# Tuning a minibinder against a STAS/SEC14 domain-containing protein

Target, a STAS/SEC14 domain-containing protein from a Bacteroidota bacterium: MNHSFEINHEKKYIHYRHSGTIERQDVRRAWEQLILMPEFSRENYNLISDYRDAKFAFTTKDIPIVDSFLISLKDILKDKRNAVIVDGPNETLFSLMYETTASKKLDFHIKTFTTLESAINFLL

Starting binder, 66 residues: SKKSMSKESRKLRREIKKKIMKRLKNINYGDNPWSEEFIRQVEEPLEKIFDEMDDEELKELLKDLL

Co-folded model of the target and the binder:
Amino acid sequence: MNHSFEINHEKKYIHYRHSGTIERQDVRRAWEQLILMPEFSRENYNLISDYRDAKFAFTTKDIPIVDSFLISLKDILKDKRNAVIVDGPNETLFSLMYETTASKKLDFHIKTFTTLESAINFLL
Amino acid sequence: SKKSMSKESRKLRREIKKKIMKRLKNINYGDNPWSEEFIRQVEEPLEKIFDEMDDEELKELLKDLL
């Protein structure tokens, strides 16, 4: 299990970290745990998705499957911000495609960063 | 890769690539946003993504990047 959640109650965000090779099912499992957290599902905490130690093993065929899952969560995701932190070219491209394809349809505000400081600033 | 891409498909890929590169330059990478090596490393995955998409998917991606 290569992911973790750390809750910042002062700034009201959840710092999600995922390391290693990440496949579509790994993302789904992390999201299923996240939506069980009342800080995210009910108390309107935002999200940092920290992939700096990760490598995505996705293809473009995985994007619609992830999008469909997130659309099923649209009421939880509405007006939330997700600051995605990445450290590689492949992961950056997938994050940018994610910003453009899913986030507008869901009213879920995803933005891509390379530093933790800039990611936190987007959530405040 | 396909041997002959239509003129329209090549135009779509060029425009999408321009917009993606612009967004990459706007991502906060600390004090130094880009190296030439990072930009070259982005082009290969991007071409693989394009090869998986038809012209209608490329048109939709371009519209979303506006």

The site centres on a largely hydrophobic helical surface formed by target Pro89, Thr92, Leu93, Leu96 and Met97. Around it are the target's charged Asp67, Glu99, Lys105 and Lys111 and its aromatic Phe113 and Phe122.

Every structure and binding outcome here comes from computation rather than experiment. Each mutant is built on and compared with the baseline, the best design so far.

## Val42Asp and Glu52Leu

Given Val42Asp and Glu52Leu, the mutant is expected to fall far short of the baseline in binding. In the binder's second helix, Val42 rests on target Pro89 and Leu93, while Glu52 hydrogen-bonds to target Thr60. The mutant has no reliable pose, but burying a charge and removing hydrogen bonds could both hurt.

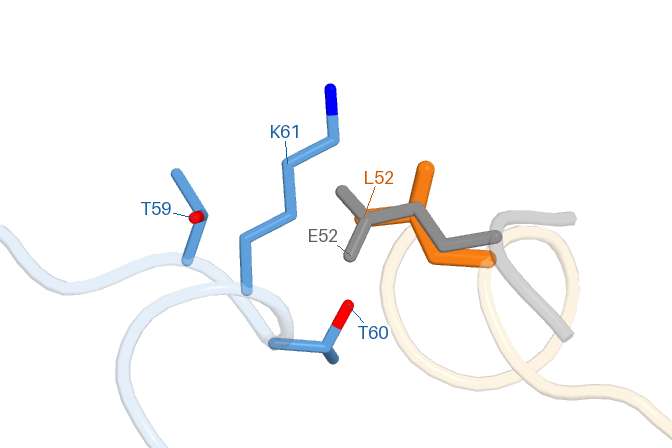
Glu52Leu overlaid on the baseline pose near target Thr59, Thr60 and Lys61, with the old side chain gray, the new one orange and target residues blue. Throughout, dashed lines are the polar contacts of just the one model drawn; the text counts only contacts that most of the models share.

## Leu24Glu and Tyr29Leu

With Leu24Glu and Tyr29Leu, the binder likely ranks far below the baseline. Leu24, in its first helix, covers target Thr92 and Leu96, whereas loop residue Tyr29 has no consistent partner. The mutant cannot be placed confidently, though a carboxylate on that greasy surface is a reasonable suspect.

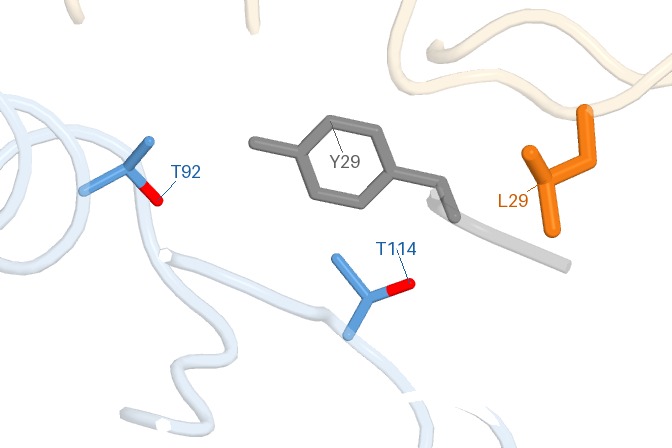
Tyr29Leu overlaid on the baseline pose, beside target Thr92 and Thr114.

## Ile49Val and Asp64Trp

The predicted grip loosens with Ile49Val and Asp64Trp. Binder Ile49 touches target Thr60 and Met97 from the second helix, and Asp64 meets target Thr100 from the tail. Valine may underfill its space or tryptophan may crowd the tail, but there is no dependable pose to check.

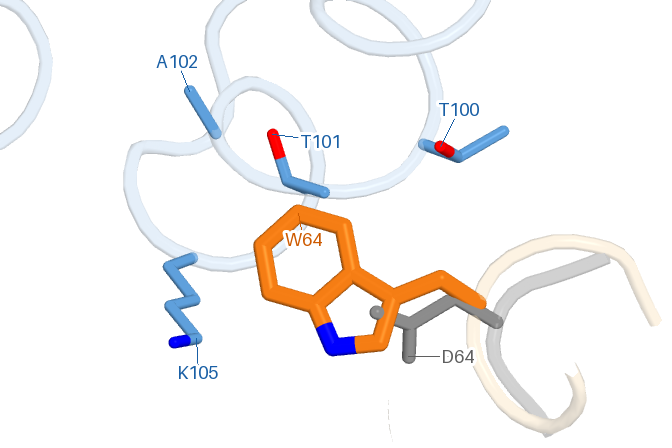
Asp64Trp overlaid on the baseline pose, near target Thr100, Thr101 and Lys105.

## Gln41Asp and Leu46Val

Gln41Asp with Leu46Val appears to leave predicted binding about the same. Both second-helix positions keep their partners, target Pro89 and Leu93 respectively, and binder Met53 picks up target Thr60. The shorter side chains seem tolerated, but the starting design remains the baseline.

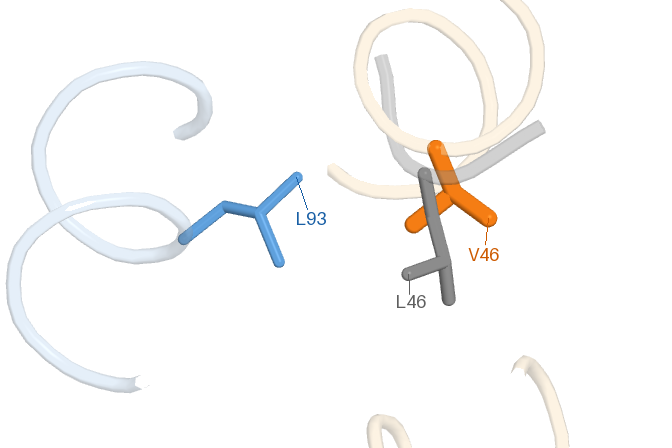
Leu46Val beside target Leu93.

## Leu61Arg and Asp64Asn

Leu61Arg with Asp64Asn is predicted to be highly beneficial for binding, and this mutant becomes the baseline. Leu61, in the binder's third helix, only grazes target Thr100. Arginine lies against target Ile63, Met97 and Thr101, forms a salt bridge with Asp67, and hydrogen-bonds to Thr101 and the Met97 backbone. Its long aliphatic stem and charged tip seem well matched to this mixed surface.

Binder Asn64 now scarcely reaches target Thr100. The pose also shifts, bringing binder Arg23 to target Glu99 and Lys111, and binder Tyr29 to target Phe122, so the gain cannot be assigned to Arg61 alone.

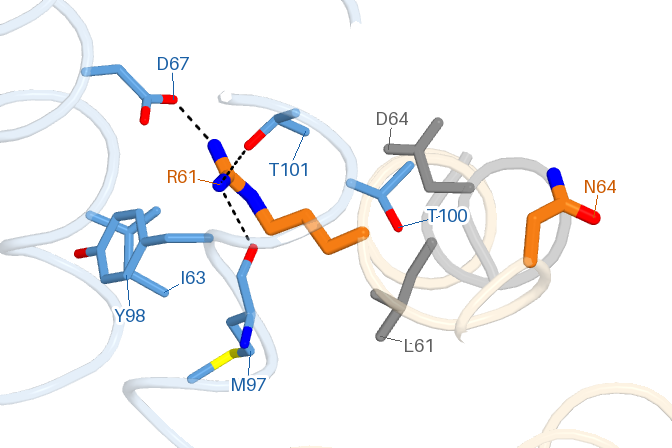
Leu61Arg and Asp64Asn among target Ile63, Asp67, Met97, Thr100 and Thr101.

## Ile20Arg and Arg23Ser

For Ile20Arg with Arg23Ser, the computed interface is far worse than the baseline's. In the binder's first helix, Ile20 sits on target Leu93 and Arg23 pairs with target Glu99. No trustworthy pose emerges, plausibly because a charge replaces a hydrophobic contact while serine gives up the salt bridge.

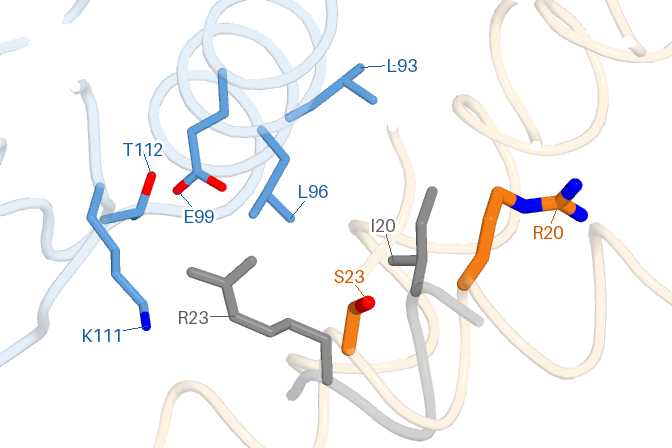
Ile20Arg and Arg23Ser near target Leu93, Leu96, Glu99 and Lys111.

## Phe38Asp and Arg61Ala

Given Phe38Asp and Arg61Ala, expected binding falls far below the baseline, and the pose is uncertain. Binder Phe38, in the second helix, covers target Gly88 and Pro89, a job poorly suited to aspartate. Alanine cannot reproduce Arg61's salt bridge to target Asp67. Either loss could matter.

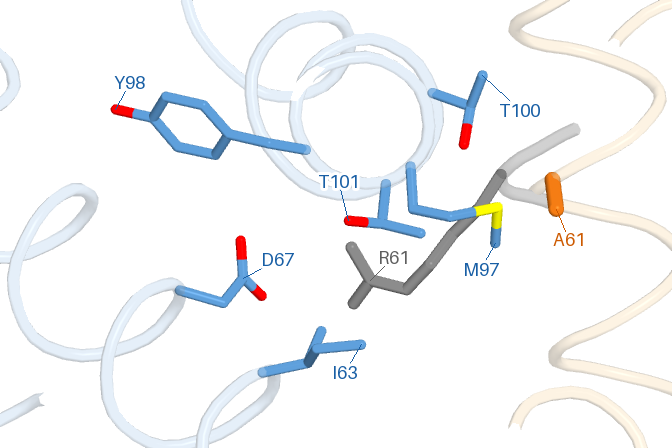
Arg61Ala near target Ile63, Asp67, Met97 and Thr101.

## Asn28Asp and Val42Ile

With Asn28Asp and Val42Ile, the binder likely ranks above the baseline, and both mutations carry forward. Loop residue Asn28 only brushes target Lys111 and Phe113, whereas aspartate forms a salt bridge with that lysine. Ile42 keeps target Pro89 and Leu93 while adding hydrophobic bulk, and binder Tyr29 gains target Ser118 and Asn121. Charge pairing and fuller packing may both contribute.

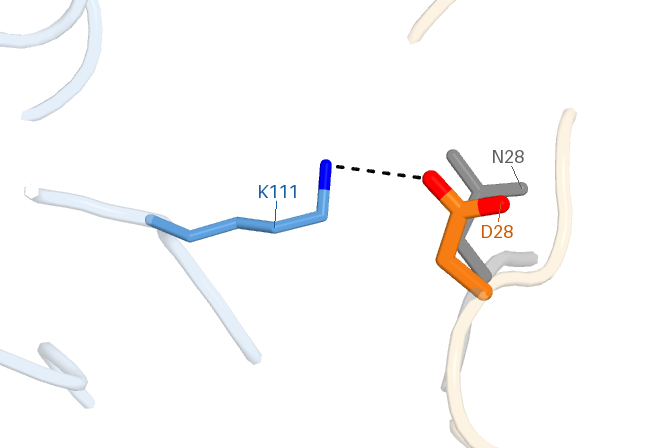
Asn28Asp beside target Lys111.

## Arg23Lys and Tyr29Thr

The modelled grip weakens with Arg23Lys and Tyr29Thr. Lysine preserves the contacts with target Leu96 and Glu99. Binder Tyr29, however, spans target Lys111, Phe113, Ser118, Asn121 and Phe122, and threonine merely skims Thr114. Losing the broad ring is the likelier cause, although the binder's third helix also sheds some packing.

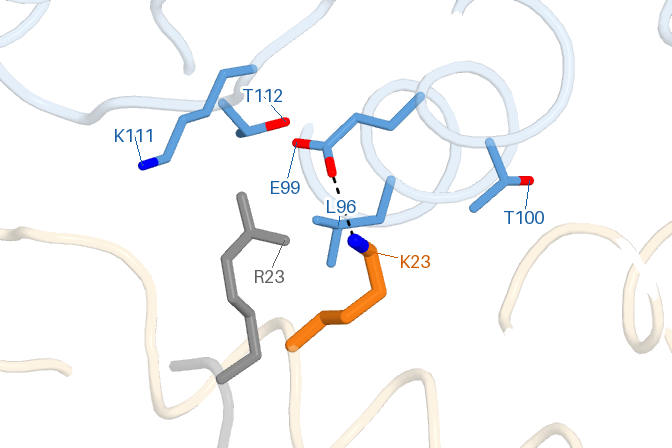
Arg23Lys near target Leu96, Glu99 and Lys111.

## Ile27Val and Met53Leu

Ile27Val with Met53Leu appears to improve predicted binding, giving a new baseline. Both lie in binder loops. Position 27 has no stable target contact before or after, and Leu53 keeps target Thr60 but loses Met97. The contacts do not explain this gain.

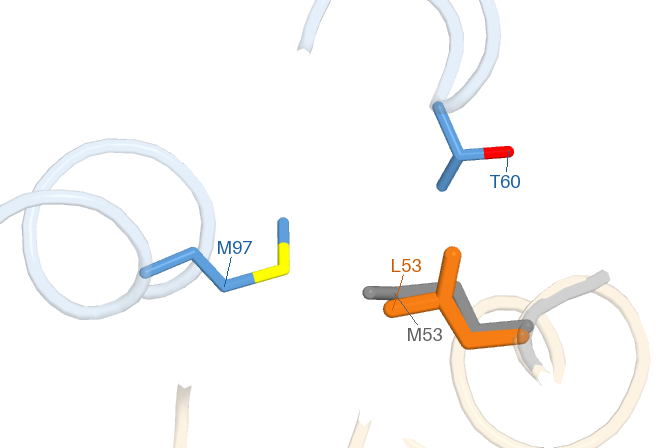
Met53Leu beside target Thr60 and Met97.

## Tyr29His and Gln41Phe

Tyr29His with Gln41Phe is expected to be very detrimental to binding. Histidine retains target Phe113, Asn121 and Phe122 but loses Lys111 and Ser118. Binder Phe41 touches target Pro89, just as glutamine does. The smaller ring at 29 may cover its patch less well, though these modest changes do not fully account for so large a drop.

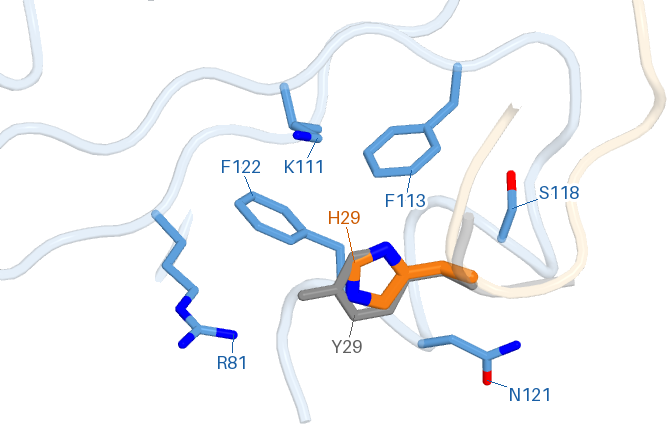
Tyr29His among target Lys111, Phe113, Ser118, Asn121 and Phe122.

## Phe38Tyr and Leu65Ala

The computed interface for Phe38Tyr with Leu65Ala is worse than the baseline's. Binder Tyr38 keeps its packing and adds hydrogen bonds to target Thr92 and the Gly88 backbone. In the tail, Ala65 trades target Leu96 and Glu99 for Thr100, and binder Glu60 and Arg61 stop packing against target Thr101. The new bonds may not repay the lost packing and the cost of desolvating a hydroxyl.

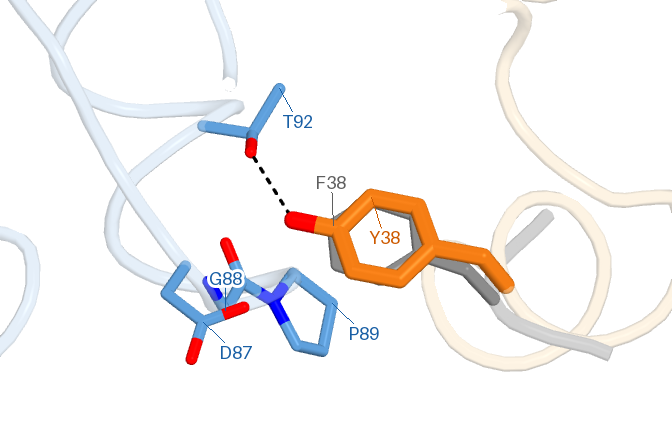
Phe38Tyr near target Asp87, Gly88, Pro89 and Thr92.

## Ile49Met and Glu60Lys

Given Ile49Met and Glu60Lys, the mutant is expected to bind less well than the baseline. Met49 keeps target Met97 but swaps Leu93 for Thr60, and binder Ile42 and Pro45 also leave target Leu93. In the third helix, Glu60 forms a salt bridge with target Lys105, while its replacement finds no lasting partner. Both charge reversal and an uncovered leucine are plausible costs.

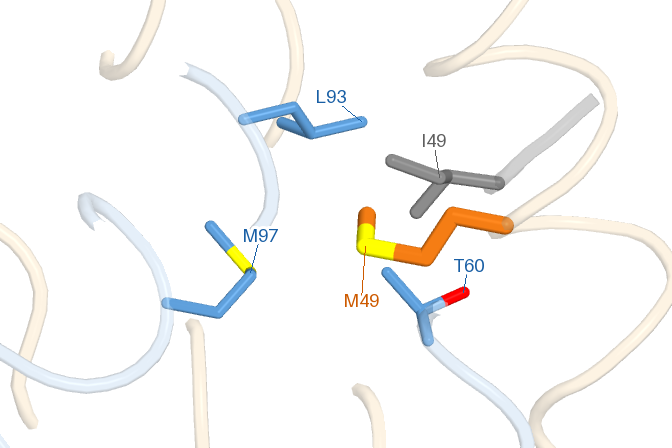
Ile49Met among target Thr60, Leu93 and Met97.

## Tyr29His and Leu46Val

With Tyr29His and Leu46Val, the binder likely ranks far below the baseline. Histidine leaves the aromatic patch and only grazes target Thr114 and Thr115, and binder Asp28 loses its salt bridge. Val46 still meets target Leu93, but binder Ile42 and Pro45 do not. Both His29 mutants fare badly and Val46 is tolerated in an earlier background, which points toward histidine without isolating it.

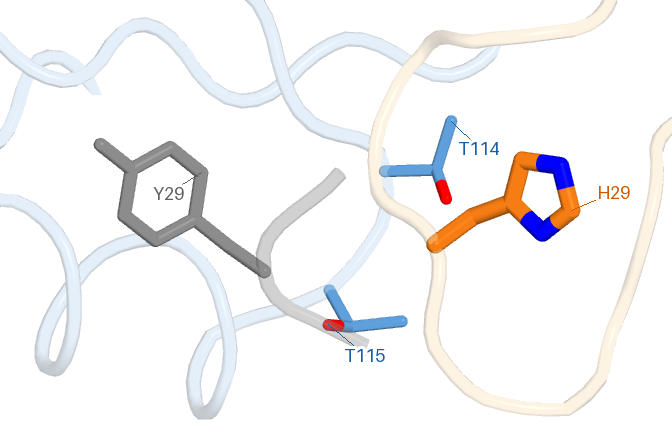
Tyr29His near target Thr114 and Thr115, with the baseline binder overlaid on the new pose.

## Pro45Ile and Arg61Trp

The predicted grip slackens sharply with Pro45Ile and Arg61Trp. In the second helix, Ile45 keeps target Leu93 and adds Pro89 and Asn90. Binder Trp61 retains only target Met97, losing Ile63, Thr101 and the Asp67 salt bridge. Extra hydrophobic bulk apparently cannot replace arginine's polar interactions.

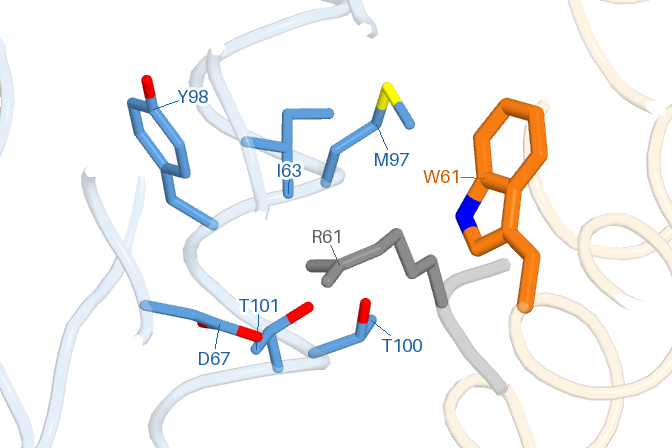
Arg61Trp near target Ile63, Asp67, Met97 and Thr101.

## Arg23Ser and Asp31Gln

Arg23Ser with Asp31Gln appears to impair predicted binding severely. Binder loop residue Asp31 hydrogen-bonds to target Thr114, Thr115 and Ser118, including the backbone of both threonines. A short carboxylate probably suits that cluster better than a longer, neutral amide. Neither Gln31 nor Ser23 holds a stable contact, and the salt bridges to target Glu99 and Lys111 both disappear, so the blame may be shared.

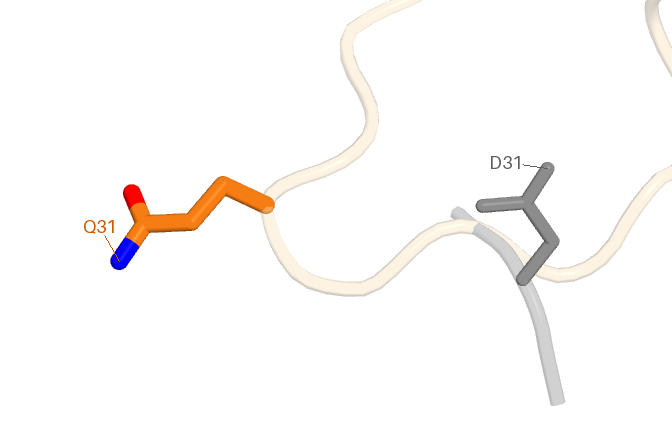
Asp31Gln with the baseline binder overlaid on the new pose and no target residue near enough to draw.

## The best design and what the target wants

The best design comes from the Ile27Val and Met53Leu step and also carries Asn28Asp, Val42Ile, Leu61Arg and Asp64Asn. It is predicted to bind far better than the start, with a confidently modelled interface.

Its sequence: SKKSMSKESRKLRREIKKKIMKRLKNVDYGDNPWSEEFIRQIEEPLEKIFDELDDEELKERLKNLL

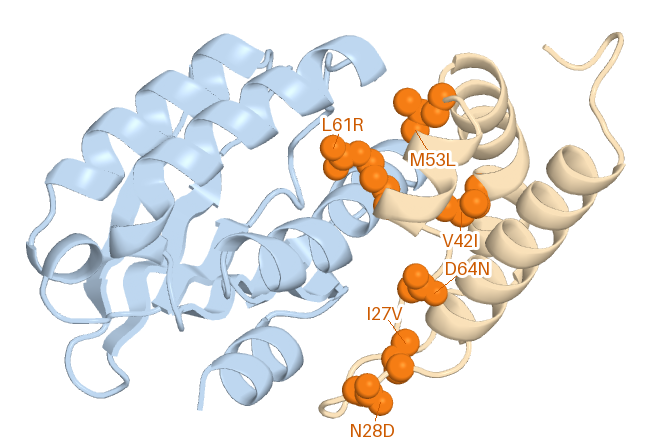
The whole final complex, with the target pale blue, the binder pale orange and side chains that differ from the start as orange spheres.

The predictions favor a hydrophobic centre. Binder Ile20, Ile42, Pro45, Leu46 and Ile49 surround target Leu93, while binder Phe38 covers target Pro89, Trp34 meets target Phe113, and Leu65 rests on target Leu96.

Around that centre they favor complementary charges, with binder Arg61, Arg23, Asp28 and Glu60 facing target Asp67, Glu99, Lys111 and Lys105 respectively. The binder's loop does best with a broad tyrosine ring at 29 and a short, hydrogen-bonding aspartate at 31.

Because the mutations come in pairs, these single-position preferences are inferences. With that caveat, the predictions argue against charges at binder positions 20, 24, 38 and 42, smaller residues at 29, and giving up salt bridges for extra bulk.